# Side-chain requirements of a minibinder for archaeal ribosomal protein uL13

A surface rich in arginine and lysine poses a mixed chemical problem. Its charged groups need water or polar partners, while the hydrocarbon stems beneath them, and the aromatic and aliphatic residues between them, offer surface to bury. The site studied here, on the archaeal large ribosomal subunit protein uL13, was of this kind, and a 69-residue minibinder met it with two helices.

Target sequence: MAVIDATDAPIGRLATRVAKRLLAGEEIHIVNAEKAIINGNKEEIRERYLKKRRIGGTKRKGPYFPRLPHMILKRTIRGMLPYQQPKGRKAYKRLRVYIGVPEELHDKEIERLQFKKSANYITLKELSEYLGVKW

Starting binder: MTLKQKILQKMKERVEDMISDLNELMIEVEDMHAEGLGDMYTLQRIMASIDDAITDLKDVITGLEEEMQ

Structure prediction before any mutation:
């Protein structure tokens, strides 16, 4: 079992590394998902994710896209797995993602992967606020 | 389409409806969390459990599709 701190981690880069470890059989817990980031132009990112929320809303079976940080990050990692296959779904079930640090993980050794942080970025908390979540 | 295939197709459609219902429930839990109602840790566990259930139901669909072949 590994515990990874997502603070300042670009979600795409983090997701690639986590997906490889999940496919190798590792159980992974990611904490502080609200502090993960998306590098790039804030306005473009906000609009892109807002569009994901609006597509397909004509039926009960329309697409669901999460607005809470831990689920956004979990969904990003899912996109790096072969989720349409049983092995990808098995890997996905080895993943847990959290806002903050749950009490049962406070005494665990926490990994922090190093990534470059661009000058322009948005946190998942900020994105979540734009999508309508009250913090 | 054979009788077997028609039965399996109806089962698959039932499971797809269950997934749709779970996604609606996920939205309700998400909204409760976003409004600060309830214990944040408990609501996150509920969301994780719903996501696991959806993932397992997709395994059921895979099995039904394999049996249709």
């Amino acid at each position: 079992m590994a515990v990874i701190d997502a603070t300042d981690a670009p979600i795409g880069r983090l997701a690639t590394r986590v997906a490889k470890r999940l496919l190798a059989g590792e159980e992974i817990h990611i904490v502080n998902a609200e502090k993960a980031i998306i590098n790039g132009n804030k306005e473009e990112i906000r609009e892109r994710y807002l569009k994901k929320r609006r597509i397909g809303g004509t039926k009960r079976k329309g697409p669901y896209f999460p607005r809470l940080p831990h689920m956004i990050l979990k969904r990003t990692i899912r996109g790096m797995l072969p989720y349409q296959q049983p092995k990808g779904r098995k890997a996905y079930k080895r993943l847990r993602v959290y806002i903050g640090v749950p009490e049962e993980l406070h005494d665990k050794e926490i990994e922090r992967l190093q990534f470059k942080k661009s000058a322009n970025y948005i946190t998942l908390k900020e994105l979540s606020e734009y999508l309508g979540v009250k913090w | 389409m054979t009788l077997k295939q028609k039965i399996l197709q109806k089962m698959k459609e039932r499971v797809e409806d269950m997934i749709s219902d779970l996604n609606e429930l996920m939205i309700e839990v998400e909204d409760m969390h976003a409004e600060g109602l309830g214990d944040m840790y408990t609501l996150q566990r509920i969301m994780a459990s719903i996501d696991d259930a959806i993932t397992d139901l997709k395994d059921v669909i895979t099995g039904l599709e394999e049996e249709m072949q």

All structures and outcomes were computed, with a prediction of the interface taking the place of an assay. Each variant was made from the current lead and compared with it.

## D17->E

Computed binding stayed about level with D17->E, in the binder's first helix. The aspartate had formed a salt bridge with target K61, whereas the longer glutamate kept the charge but found no steady partner. This suggested that the bridge contributed little, and the starting design remained the lead.

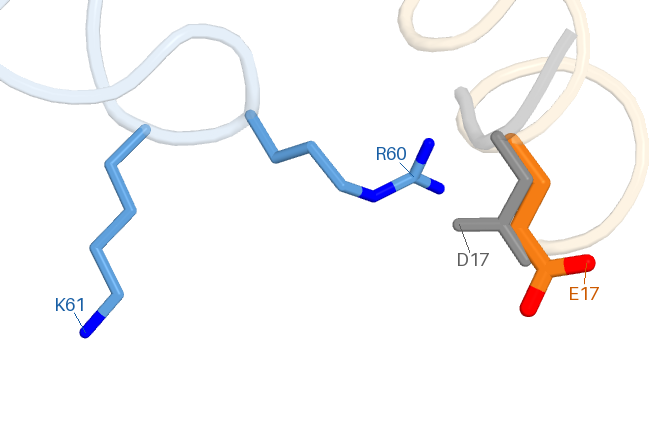
D17->E near target R60 and K61, with the old side chain in gray, the new one in orange and target residues in blue. Dashes in these pictures mark polar contacts in a single prediction; the text follows the consensus of the predictions, so the two can differ.

## D52->K

The charge reversal D52->K, in the second helix, came out behind in the prediction. D52 had rested against target K93 and paired with target R96. Lysine held neither contact, probably because its positive charge was unwelcome beside two basic residues. A new salt bridge from binder D59 to target K93 did not make up the difference.

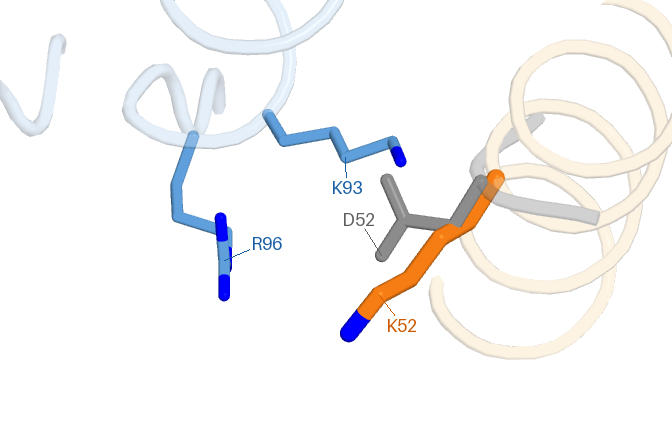
D52->K beside target K93 and R96.

## T55->W

With T55->W, computed binding fell sharply. This second-helix threonine had hydrogen-bonded to target Y83 while fitting against Y83, R89 and K93. The variant could not be placed on the target with confidence, so its contacts were unknown. A plausible explanation was that the bulky indole did not fit a space suited to a small polar side chain.

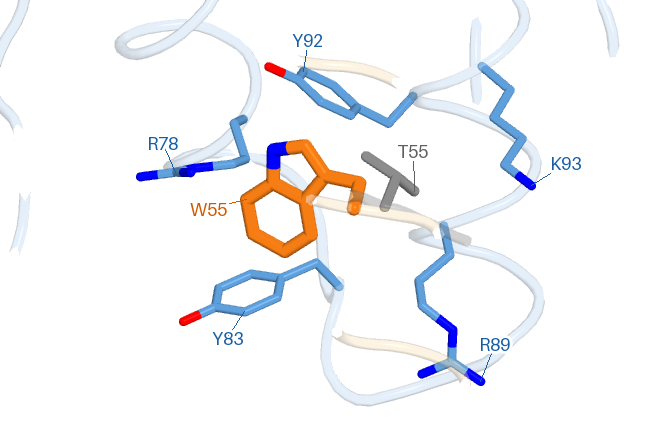
T55->W among target R78, Y83, R89, Y92 and K93.

## D59->F

One turn farther along the helix, D59->F lowered computed binding. The ring lay against target Q84, Q85, P86 and R89, but the aspartate's salt bridge to R89 was gone. Among several shifts elsewhere, binder T55 lost its hydrogen bond to target Y83, and binder D52 gained a salt bridge with target K74. The new contacts apparently did not repay the polar interactions given up.

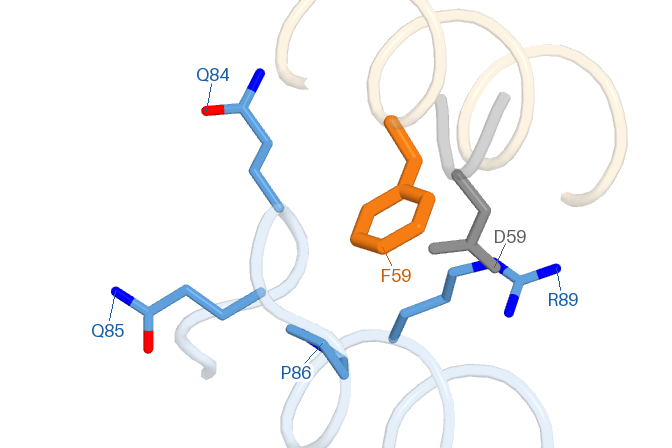
D59->F with target Q84, Q85, P86 and R89.

## D17->W

The prediction was largely indifferent to D17->W. Like glutamate, tryptophan gave up the salt bridge to target K61 and made no lasting contact in its place. Tolerance of two such different side chains implied that position 17 was peripheral to the interface.

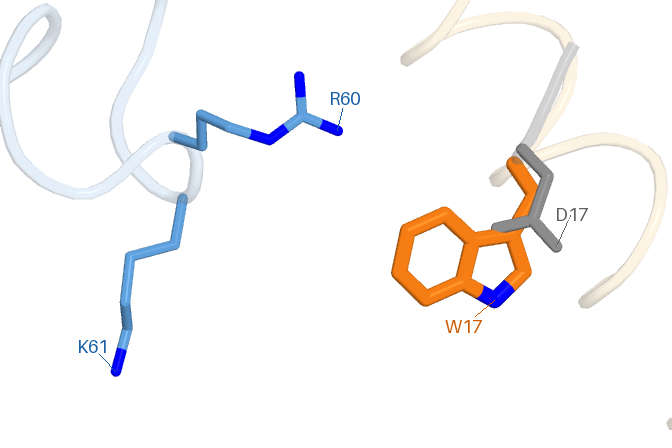
D17->W near target R60 and K61.

## E30->K

E30->K came out far behind in the prediction. From the first helix, E30 had formed salt bridges with target R53 and R67, hydrogen-bonded to Y64 and the R67 backbone, and nestled against P66, R67 and L68. No reliable arrangement of the complex emerged with lysine. Its amine could not accept those hydrogen bonds and would presumably have been repelled by both arginines.

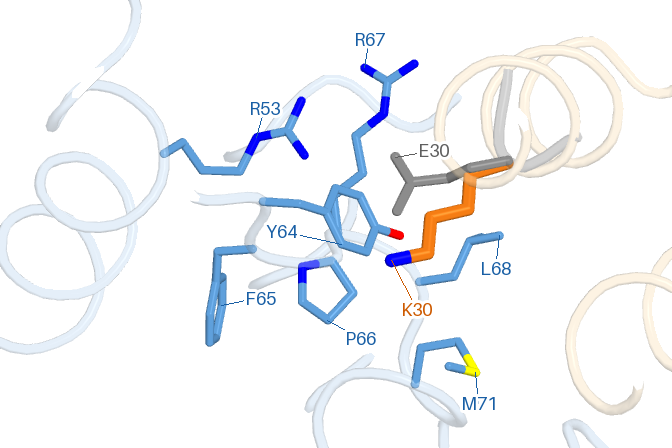
E30->K, with the variant laid onto the earlier design's pose, among target R53, Y64, P66, R67 and L68.

## K58->Q

K58->Q, in the second helix, left computed binding essentially unchanged. Glutamine leaned on target Y83 and R89 just as lysine had. Removing a positive charge beside the arginine thus brought no evident benefit by itself, and the starting design was still the lead.

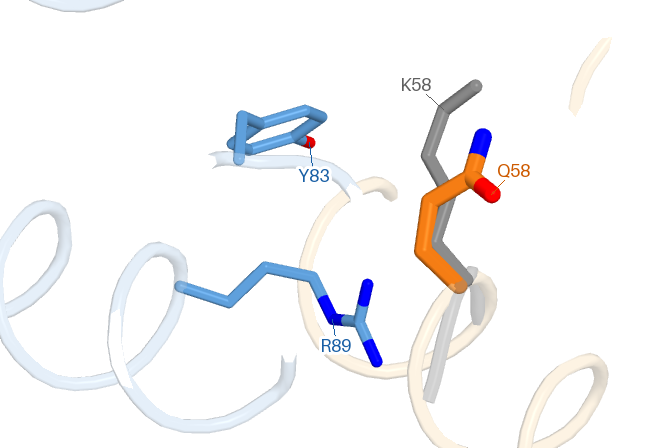
K58->Q beside target Y83 and R89.

## K58->Y

Computed binding went up with K58->Y, and this variant became the current lead. Tyrosine touched the same target residues, Y83 and R89, but its flat ring may have matched the aromatic and guanidinium groups better than flexible lysine or glutamine did. A backbone-to-backbone hydrogen bond also appeared elsewhere, between binder A34 and target K134, so the gain was not necessarily all local.

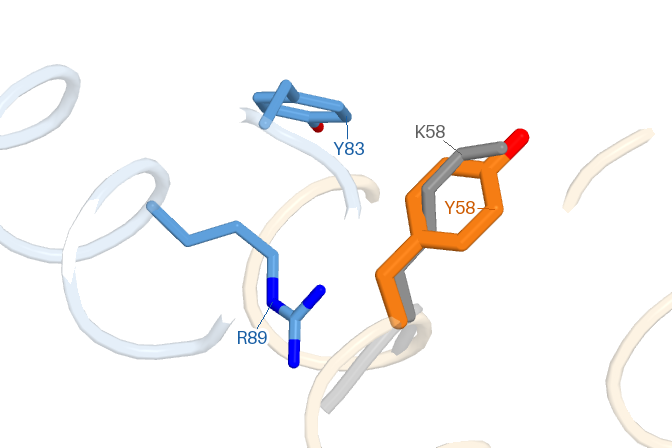
K58->Y beside target Y83 and R89.

## Y41->F

Y41->F finished about even with the current lead in the prediction and was not kept. The second-helix tyrosine had only grazed target I99, V101 and P102, whereas phenylalanine settled against P102. Neither the hydroxyl nor the firmer contact with proline seemed to matter much.

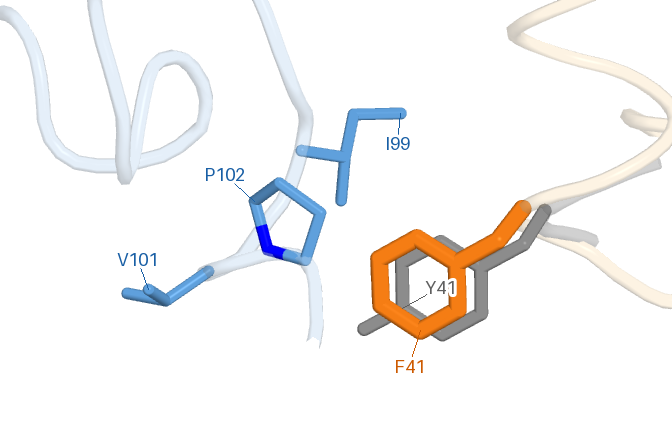
Y41->F near target I99, V101 and P102.

## E30->D

Shortening the acid through E30->D sent computed binding down. Aspartate retained the salt bridges to target R53 and R67 but lost the hydrogen bonds to Y64 and the R67 backbone, along with the packing against P66 and L68. Elsewhere, binder M47 left target H70, and binder D51 gained a salt bridge to target R75. Charge alone appeared insufficient at position 30, where glutamate's extra methylene probably let the carboxylate reach into the target loop.

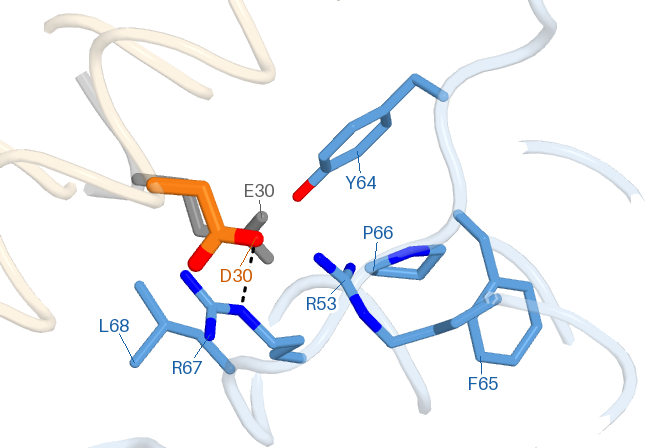
E30->D with target R53 and the loop from Y64 to L68.

## D31->N

The first-helix change D31->N came out ahead in the prediction and joined Y58 in the current lead. A salt bridge to target R67 became a hydrogen bond, and binder D51 lost its contact with target M71. These contacts did not readily explain the gain. Possibly, with R67 already paired to binder E30, a neutral amide served it at a lower cost in desolvation than a second carboxylate.

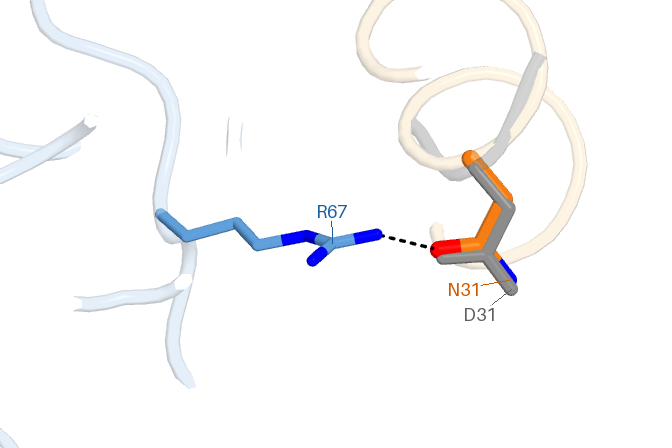
D31->N beside target R67.

## E30->D in the N31 background

Applied to the lead containing N31, E30->D again reduced computed binding. The salt bridges to target R53 and R67 survived, while the hydrogen bonds to Y64 and the R67 backbone and the contact with L68 did not. Gains elsewhere, including binder M40 against target I99 and binder D51 against target M71, failed to compensate. The repeated pattern supported the view that reach mattered at this position.

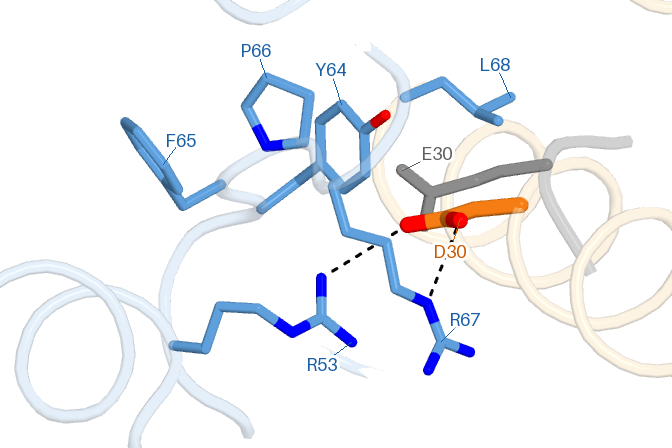
E30->D in the N31 background, among target R53, Y64, R67 and L68.

## E30->K in the N31 background

In the same background, E30->K caused a large drop in computed binding. Glutamate had engaged target R53, Y64, R67 and L68, and with lysine the binder's placement once more became uncertain. Neutralizing the neighboring residue had evidently not made a positive charge acceptable here.

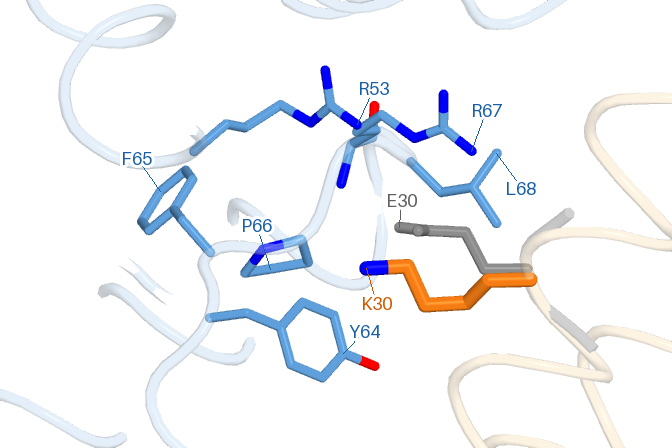
E30->K in the N31 background, among target R53, Y64, R67 and L68.

## H33->F

H33->F raised computed binding and was carried forward with N31 and Y58. The first-helix histidine had touched only target L68, whereas phenylalanine spanned L68 and I99. Binder D51 also regained its contact with target M71. A nonpolar ring probably suited the two aliphatic side chains better than imidazole, whose nitrogens favor hydrogen-bonding partners.

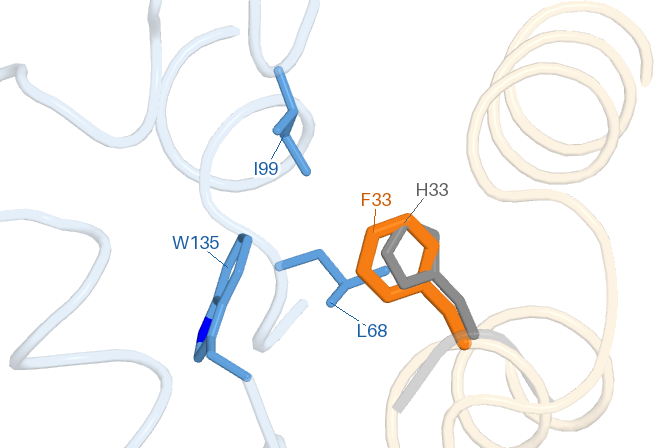
H33->F with target L68, I99 and W135.

## E24->D

No clear shift in computed binding followed E24->D, and the lead was unchanged. Neither acid made a persistent contact with the target from this first-helix position, which was consistent with side-chain length mattering little there.

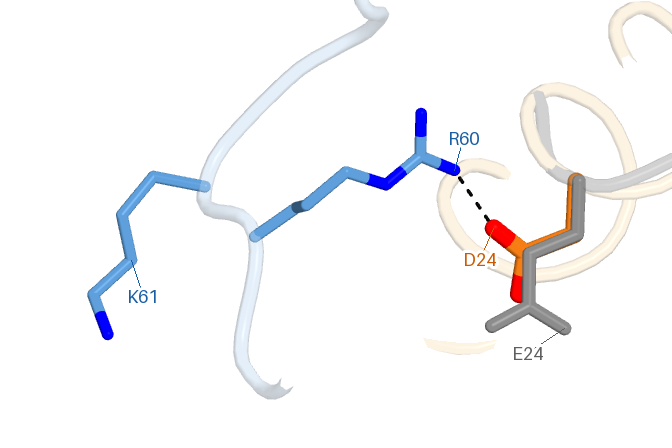
E24->D with target R60 and K61.

## I27->M

I27->M roughly tied with the current lead in the prediction and was not adopted. Both branched isoleucine and flexible methionine reached from the first helix to target Y64, suggesting that either hydrophobic shape covered the ring adequately.

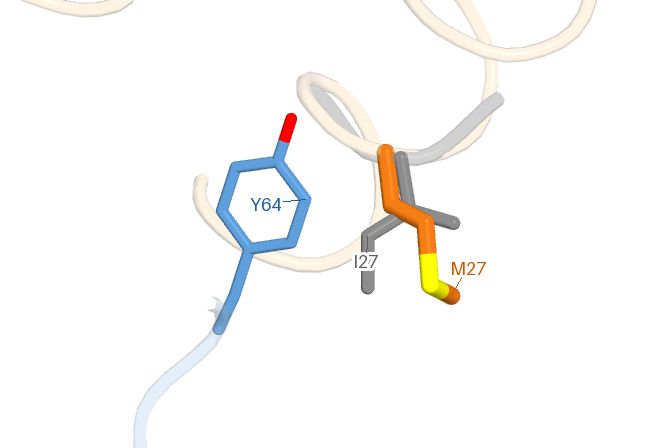
I27->M beside target Y64.

## D31->N + H33->F + K58->Y

The best design overall combined D31->N + H33->F + K58->Y, each of which had been accepted in a separate step. It came out far ahead of the starting design in the prediction, and its interface was modelled with confidence.

Final binder: MTLKQKILQKMKERVEDMISDLNELMIEVENMFAEGLGDMYTLQRIMASIDDAITDLYDVITGLEEEMQ

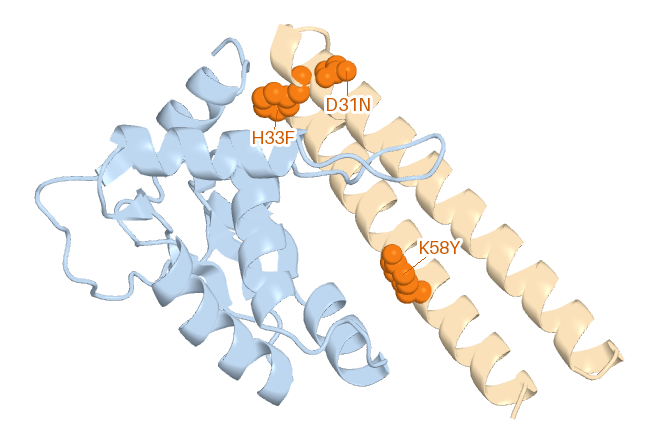
The whole final complex, with the target in pale blue, the binder in pale orange and the side chains changed from the start as orange spheres.

## What the predictions favored

On the first helix, the predictions favored glutamate at binder position 30, with the charge to pair with target R53 and R67 and the length to hydrogen-bond to the adjoining loop. They preferred a neutral amide at 31, beside target R67, and a nonpolar aromatic ring at 33, across target L68 and I99.

On the second helix, they favored acids at 52 and 59, facing target R96 and R89 respectively, a small polar threonine at 55, and tyrosine at 58 against target Y83 and R89. Binder Q44, M47, D51 and D56 also made contacts in the final model, but their importance was not tested. Binder positions 17, 24, 27 and 41 tolerated the changes tried.

The predictions argued against lysine at 30 or 52, a shortened acid at 30, a bulky ring at 55, and trading the salt bridge at 59 for aromatic packing. Overall, they favored keeping the well-placed acids and adding rings where the original side chain had supplied only packing.